# Edits to a minibinder against a DUF501 protein

The target was a DUF501 domain-containing protein from Actinomycetota.

Target sequence: MPADEASVLRQLGREPRGTWRVATRCSFGYPTVIATPSLLASGEPFPTLFWLTCPHLVEAVGRLESAGEVEAWATRLATDPELAGRMRAADAVYRSARADESGGEDACASVGIAGQRDPLATKCLHAHVAAALAGAGDPVGEAVLAEIERECFSERCASGPSDTTTVA

Starting binder sequence: MVTVELYGINGRLVEVLEYEEYEEFSLEGFLDYLSESDVSQAMVTFKLEDGEELYSEEELEELAEKYNIDWVFKDNYLVLQISVRR

A model of the two together, with the target as the first chain:
């Protein structure tokens, strides 16, 4: 637990806003996705259930977003009914998992993956990749993962509990 | 109170801003700022008084379409998630 807390702090650049757990790990054992409940301690709703923390994946996905892949995926979902059906199913899984993470009640039921009211909008590929890694069956996230190197090979999170070179 | 969280293109939280009064925060002015920044997403949280309604559902739907906004309303909190179009 202390090692995971240090790793996530370095990966995100700050502590997560709420309680959290590690949902998935890379082959080196570092967190890649964390899960958070739908309410913060303050009572504020927090729609993100699965948060991508692996800096290698964050950077690789960010390059695809900069290349216009967010809009490209929205278009594919709008024109492929089978893909759209899979995305809606993944969104339903995500919402159910968020309720489970939150003690059975989902404070954010009006939105799904990526905080989206429209499950076919694909506004943030990072969120779809996190959902796919966490097992929600997100077809957009799965396709993105197929296009990129999933692991860094450099074990870039290996600095241990503290990293004096970490940028806050 | 208004709390603003800014996220960069890598998905990392870049900045948190707080405004004690709604008058200190202009949504349209903020959206103009976002269009010129490196911010990829922003989360704006309004803590409302009991019974207070800042926007009707129809107004939120119009804002959502115009500015690529999603929202959650729970208890006295309205949370807007703004995805910056590039």
């Amino acid at each position: 637990m202390p090692a995971d807390e240090a790793s996530v702090l370095r990966q995100l650049g700050r502590e997560p806003r709420g309680t959290w757990r590690v949902a998935t790990r890379c082959s080196f054992g570092y967190p890649t996705v964390i899960a958070t409940p739908s309410l913060l301690a303050s009572g504020e709703p927090f729609p993100t259930l699965f948060w991508l923390t692996c800096p290698h994946l964050v950077e690789a996905v960010g390059r695809l977003e900069s290349a216009g892949e967010v809009e490209a995926w929205a278009t594919r979902l709008a024109t492929d009914p089978e893909l759209a059906g899979r995305m809606r199913a993944a969104d339903a899984v995500y919402r159910s998992a968020r309720a489970d993470e939150s003690g059975g009640e989902d404070a954010c039921a009006s939105v799904g993956i990526a905080g989206q009211r429209d499950p076919l909008a694909t506004k943030c590929l990072h969120a779809h990749v996190a959902a796919a890694l966490a097992g929600a069956g997100d077809p957009v996230g799965e396709a993105v993962l197929a296009e990129i190197e999933r692991e860094c090979f450099s074990e870039r999170c290996a600095s241990g509990p503290s990293d004096t070179t970490t940028v806050a | 109170m208004v709390t603003v969280e800014l996220y960069g293109i890598n998905g990392r939280l870049v900045e948190v801003l707080e405004y004690e009064e709604y008058e200190e925060f202009s949504l349209e002015g903020f959206l103009d700022y976002l269009s010129e920044s490196d911010v990829s997403q922003a989360m704006v949280t309004f803590k409302l008084e009991d019974g207070e309604e800042l926007y009707s559902e129809e107004e939120l739907e119009e804002l959502a379409e115009k500015y690529n906004i999603d929202w959650v309303f729970k208890d006295n909190y309205l949370v807007l998630q703004i995805s910056v179009r590039r």

All structures and binding effects described here came from computation rather than measurement.

## G11Y+R86K

According to the prediction, G11Y+R86K made the starting binder better at holding the target. Binder loop residue G11 had only grazed target W51, whereas Y11 lay against target C124 and H126. Position 86 made no lasting contact either way, so the added aromatic surface was the likelier cause. This variant became the parent for further edits.

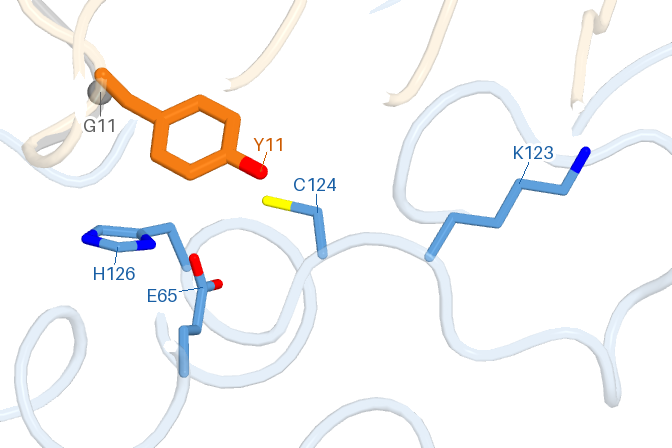
G11Y near target C124 and H126, with the old side chain gray, the new one orange and target residues blue. Only one of the repeated predictions is pictured each time, with dashes for its possible hydrogen bonds; the text goes by what most predictions agree on, which may be fewer bonds.

## I9V+R12L+Q81E

Taken together, I9V+R12L+Q81E appeared to disfavor modelled binding, and the parent was kept. Binder loop positions 9 and 12 made marginal contact before and after. Strand residue Q81 had hydrogen-bonded to the backbone of target A114, while E81 rested against target P47 and G115. Replacing a hydrogen-bond donor with a charge beside nonpolar surface may have been costly.

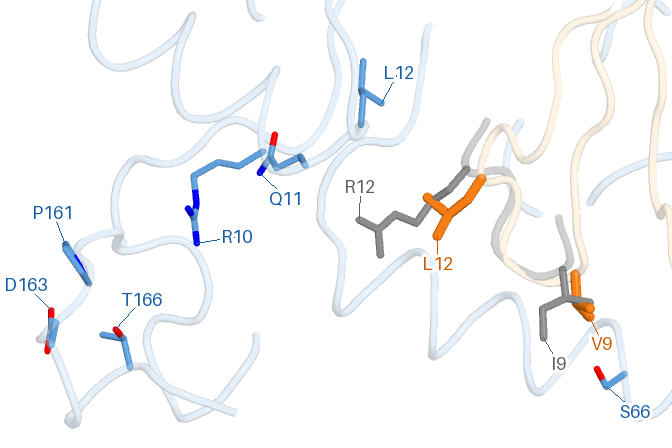
R12L and I9V, with target residues including R10, Q11, L12 and S66.

## K74M+Q81F

The predicted grip of the K74M+Q81F variant loosened sharply, and it was dropped. On a binder strand, M74 retained target A107 but exchanged P45 for L39. F81, like E81, met target P47 and G115 without bonding to A114, suggesting that the glutamine amide was useful.

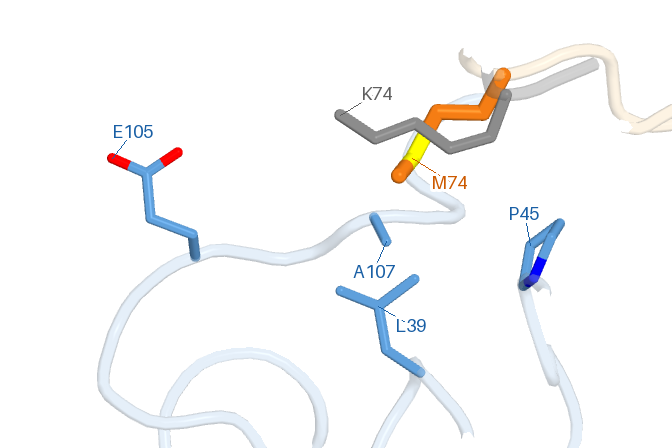
K74M beside target L39, P45, E105 and A107.

## I9P+W71Y+K74F

With I9P+W71Y+K74F, computed binding came out stronger than for the parent, and all three edits were carried forward. Binder F74 reached target L39 while keeping P45 and A107, plausibly because a broad ring could span this nonpolar patch. Binder P9 remained peripheral, and Y71 still leaned on target R117 but lost a backbone hydrogen bond to it. Binder E61 gained a salt bridge to that arginine.

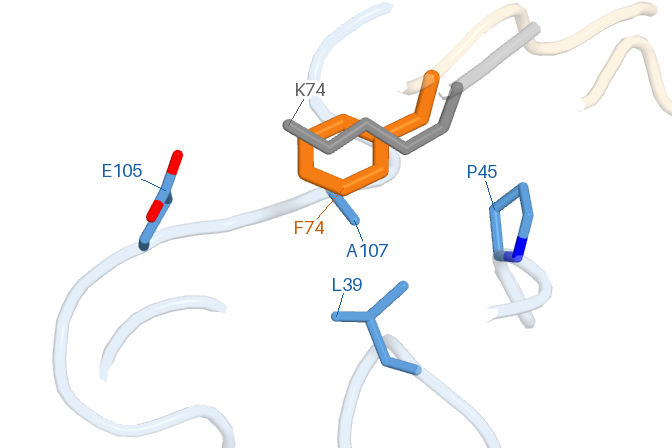
K74F beside target L39, P45, E105 and A107.

## L17F+L27I+D75G

L17F+L27I+D75G was predicted to leave the binder no better or worse at holding the target, and was not retained. These strand, helix and loop positions, respectively, had no persistent target contact before or after, which probably explained the indifference.

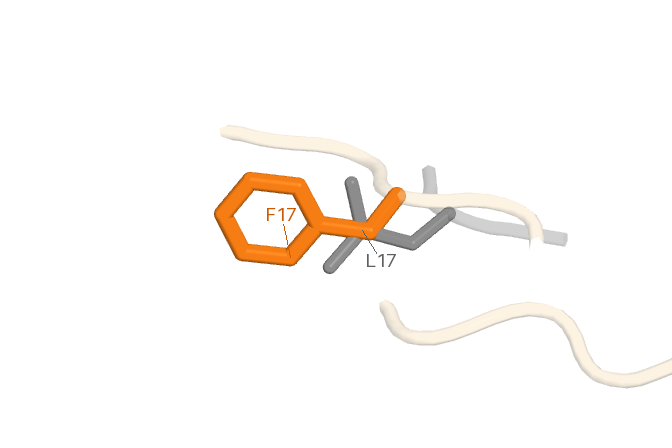
L17F, with no target residue close enough to draw.

## E61Q+Y77N

As a pair, E61Q+Y77N appeared to disfavor predicted binding, so the parent stood. Binder helix position 61 lost its salt bridge to target R117. Strand residue Y77 had covered target G43, E44 and P45; the smaller N77 lay only against P45, and its hydrogen bond moved from the backbone of S42 to that of G43. The binder also shifted, and its Y11 left target C124 and H126.

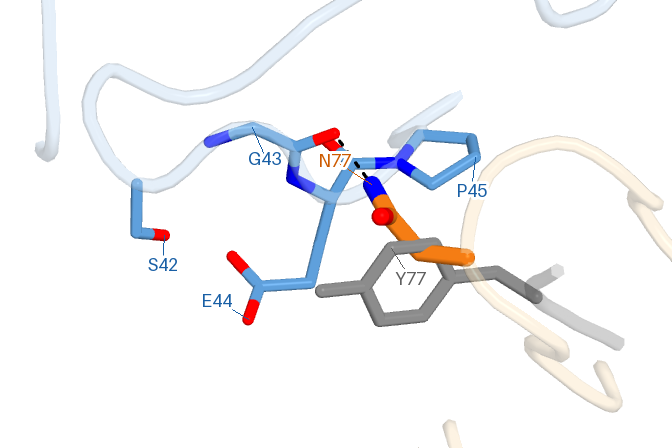
Y77N beside target S42, G43, E44 and P45.

## R12L+E61Y

The modelled grip of the R12L+E61Y variant neither tightened nor loosened, and the parent was unchanged. Leucine at binder position 12 kept contact with target L12 but gave up hydrogen bonds to the backbone of target Q11 and T53. Binder Y61 merely brushed target R117. Those bonds and the salt bridge thus seemed dispensable, pointing to Y77N as the likelier liability in the previous variant.

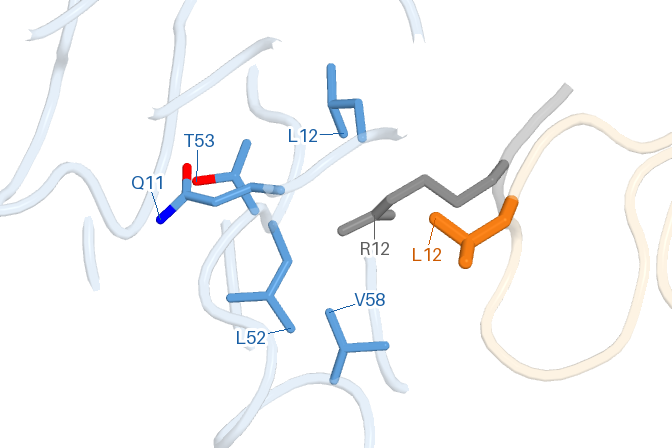
R12L near target Q11, L12 and T53.

## R12Y+A42N+V72F

With R12Y+A42N+V72F, predicted binding came out stronger, making this variant the parent. Binder strand residue F72 kept valine's contacts with target P45, C108 and V111 and added P47, suggesting a fuller fit to this hydrophobic surface. Binder Y12 lay against target L12, and N42 stayed out of contact. Binder N10 also gained hydrogen bonds to target W51 and L52, so no single change could be credited.

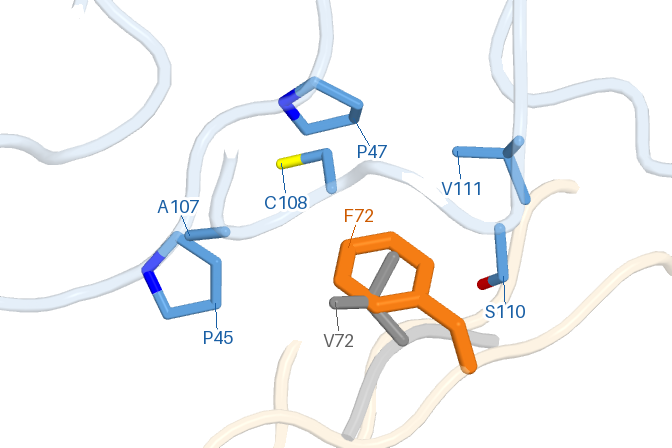
V72F among target P45, P47, C108 and V111.

## N10L+F74L+V79L

According to the prediction, N10L+F74L+V79L made the binder far worse at holding the target, and it was discarded. No reliable bound arrangement emerged, leaving the new contacts unknown. In the parent, loop residue N10 had bonded to the backbone of target L52, F74 had covered the L39 patch, and V79 had skimmed target P45. Losing the amide or the ring could have contributed.

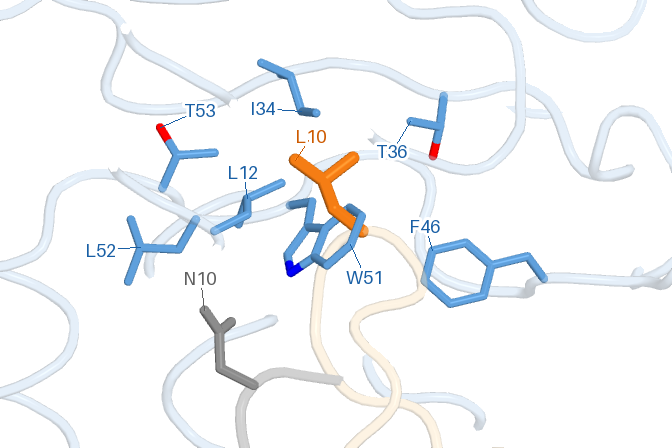
N10L laid onto the parent's pose, near target W51, L52 and T53.

## E5D+Y11P+N68D

In combination, E5D+Y11P+N68D appeared to strongly disfavor computed binding and was rejected. Binder D5 preserved the salt bridge to target R17, and D68 turned a hydrogen bond to target K123 into a salt bridge. Binder P11 kept target F46 and T48 but lost W51, as did the neighboring backbone hydrogen bond from N10. Proline, rigid and lacking a backbone NH, may have distorted this loop.

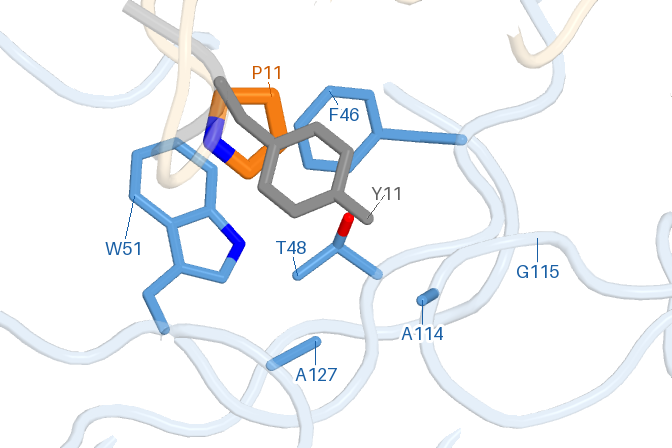
Y11P near target F46, T48 and W51.

## Q41Y+D70W+S83Y

The predicted grip of the Q41Y+D70W+S83Y variant loosened greatly, so the parent remained. Binder strand residue D70 had formed salt bridges with target R117 and K123 and bonded to the R117 backbone. W70 instead met target P47, C108 and V111, and the binder moved. In the binder's loops, Y41 lost target C124, while Y83 settled against target A114 and K123. Added bulk apparently could not replace the charge pairing.

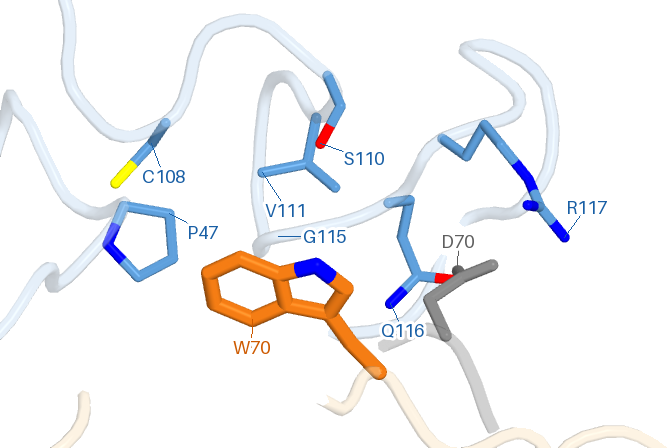
D70W with target P47, C108, V111 and R117.

## T45L+I69Y+F74I

With T45L+I69Y+F74I, modelled binding came out far weaker than for the parent, and the edits were dropped. The variant could not be placed reliably on the target. Previously, binder T45 had rested on target E44, and I69 had grazed target R117 and K123. Another poor result with an aliphatic side chain at binder position 74 hinted that the ring mattered, although no variant isolated it.

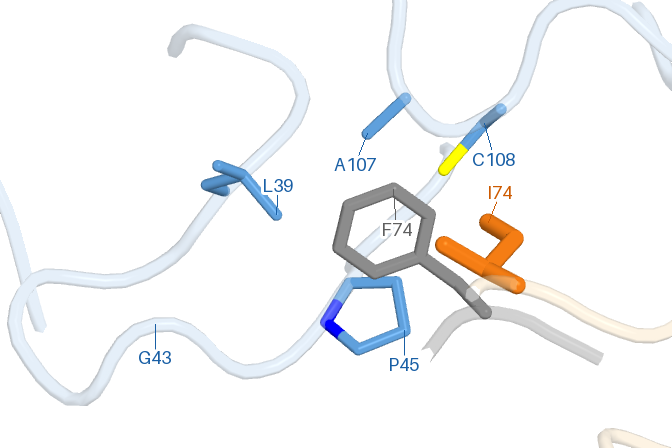
F74I near target L39, P45 and A107.

## E5A+Y77V+V79L

E5A+Y77V+V79L was predicted to make the binder much worse at holding the target, and was not kept. Binder A5 lost the salt bridge to target R17, and V77 retained target P45 but not E44. Binder L79 reached target P47, seemingly without compensating. Binder Y7 and T45 also lost their contacts with target E44.

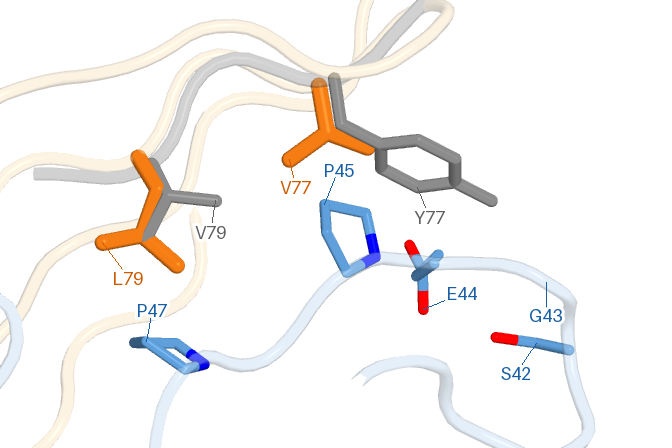
Y77V and V79L near target E44, P45 and P47.

## L13R+D70R

Taken together, L13R+D70R appeared to heavily disfavor predicted binding, leaving the parent in place. No trustworthy complex was obtained. Binder L13 had lain against target R14, and D70 had paired with target R117 and K123. Both edits put positive charge at positions that had faced basic residues, so repulsion was a plausible cause.

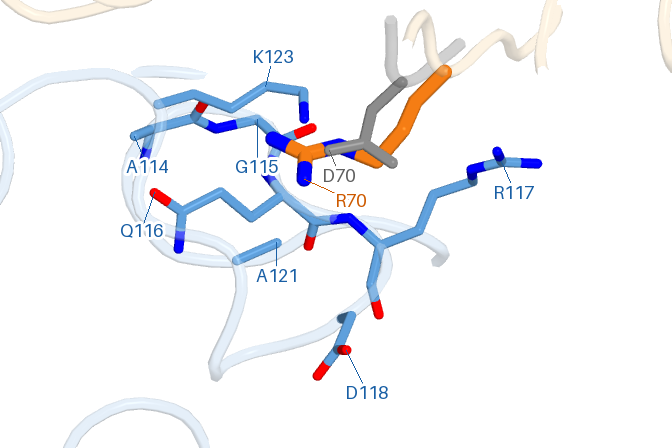
D70R laid onto the parent's pose, near target R117 and K123.

## E5D+Y12Q+I82M

The computed grip of the E5D+Y12Q+I82M variant tightened, and its edits were kept. Binder D5 still paired with target R17 and still sat near the like-charged E44. Binder Q12 lost contact with target L12, and M82, like isoleucine, only skimmed target K123. These contacts did not explain the gain. It may have been indirect: binder P9 gained a backbone hydrogen bond to target H126, while binder L13 and V79 settled against target R17 and P45, respectively.

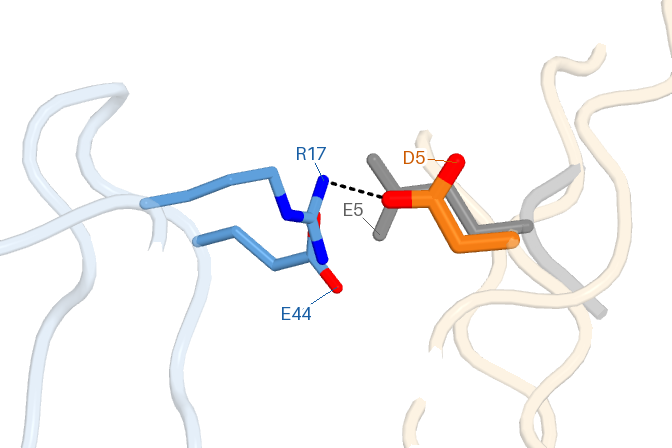
E5D beside target R17 and E44.

## The resulting design and the target's preferences

The E5D+Y12Q+I82M variant was the best overall, with a confidently modelled interface and far better predicted binding than the start. Relative to the start, it carried E5D+I9P+G11Y+R12Q+A42N+W71Y+V72F+K74F+I82M+R86K.

Final binder sequence: MVTVDLYGPNYQLVEVLEYEEYEEFSLEGFLDYLSESDVSQNMVTFKLEDGEELYSEEELEELAEKYNIDYFFFDNYLVLQMSVRK

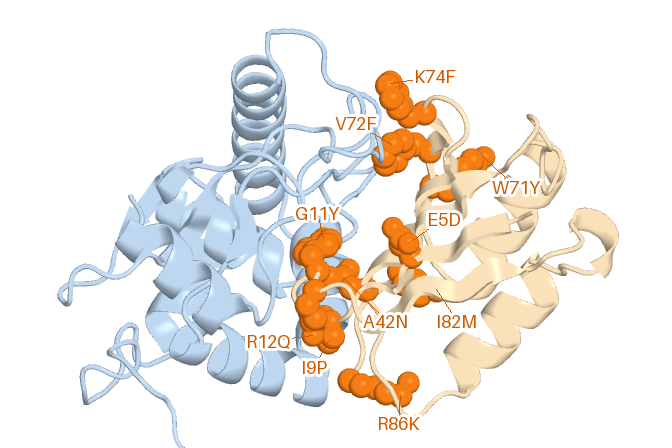
The final complex, with the target pale blue, the binder pale orange and side chains that differ from the start as orange spheres.

Because edits always came in groups, preferences at single positions remained inferences. The predictions favored aromatic side chains at binder positions 72, 74 and 77, surrounding target P45 and extending to L39, P47, A107, C108 and V111. They also favored an acidic residue at binder position 70 facing target R117, another at position 5 facing target R17, and glutamine at position 81 beside target A114. In the binder's loop, they favored N10 for hydrogen bonds to target W51 and L52, and Y11 for covering target F46, T48 and C124.

Binder positions 12 and 61 appeared tolerant of substitution. The predictions argued against bulk or positive charge at position 70, aliphatic replacements at 74, smaller residues at 77, glutamate or phenylalanine at 81, leucine at 10 or 79, and proline at 11.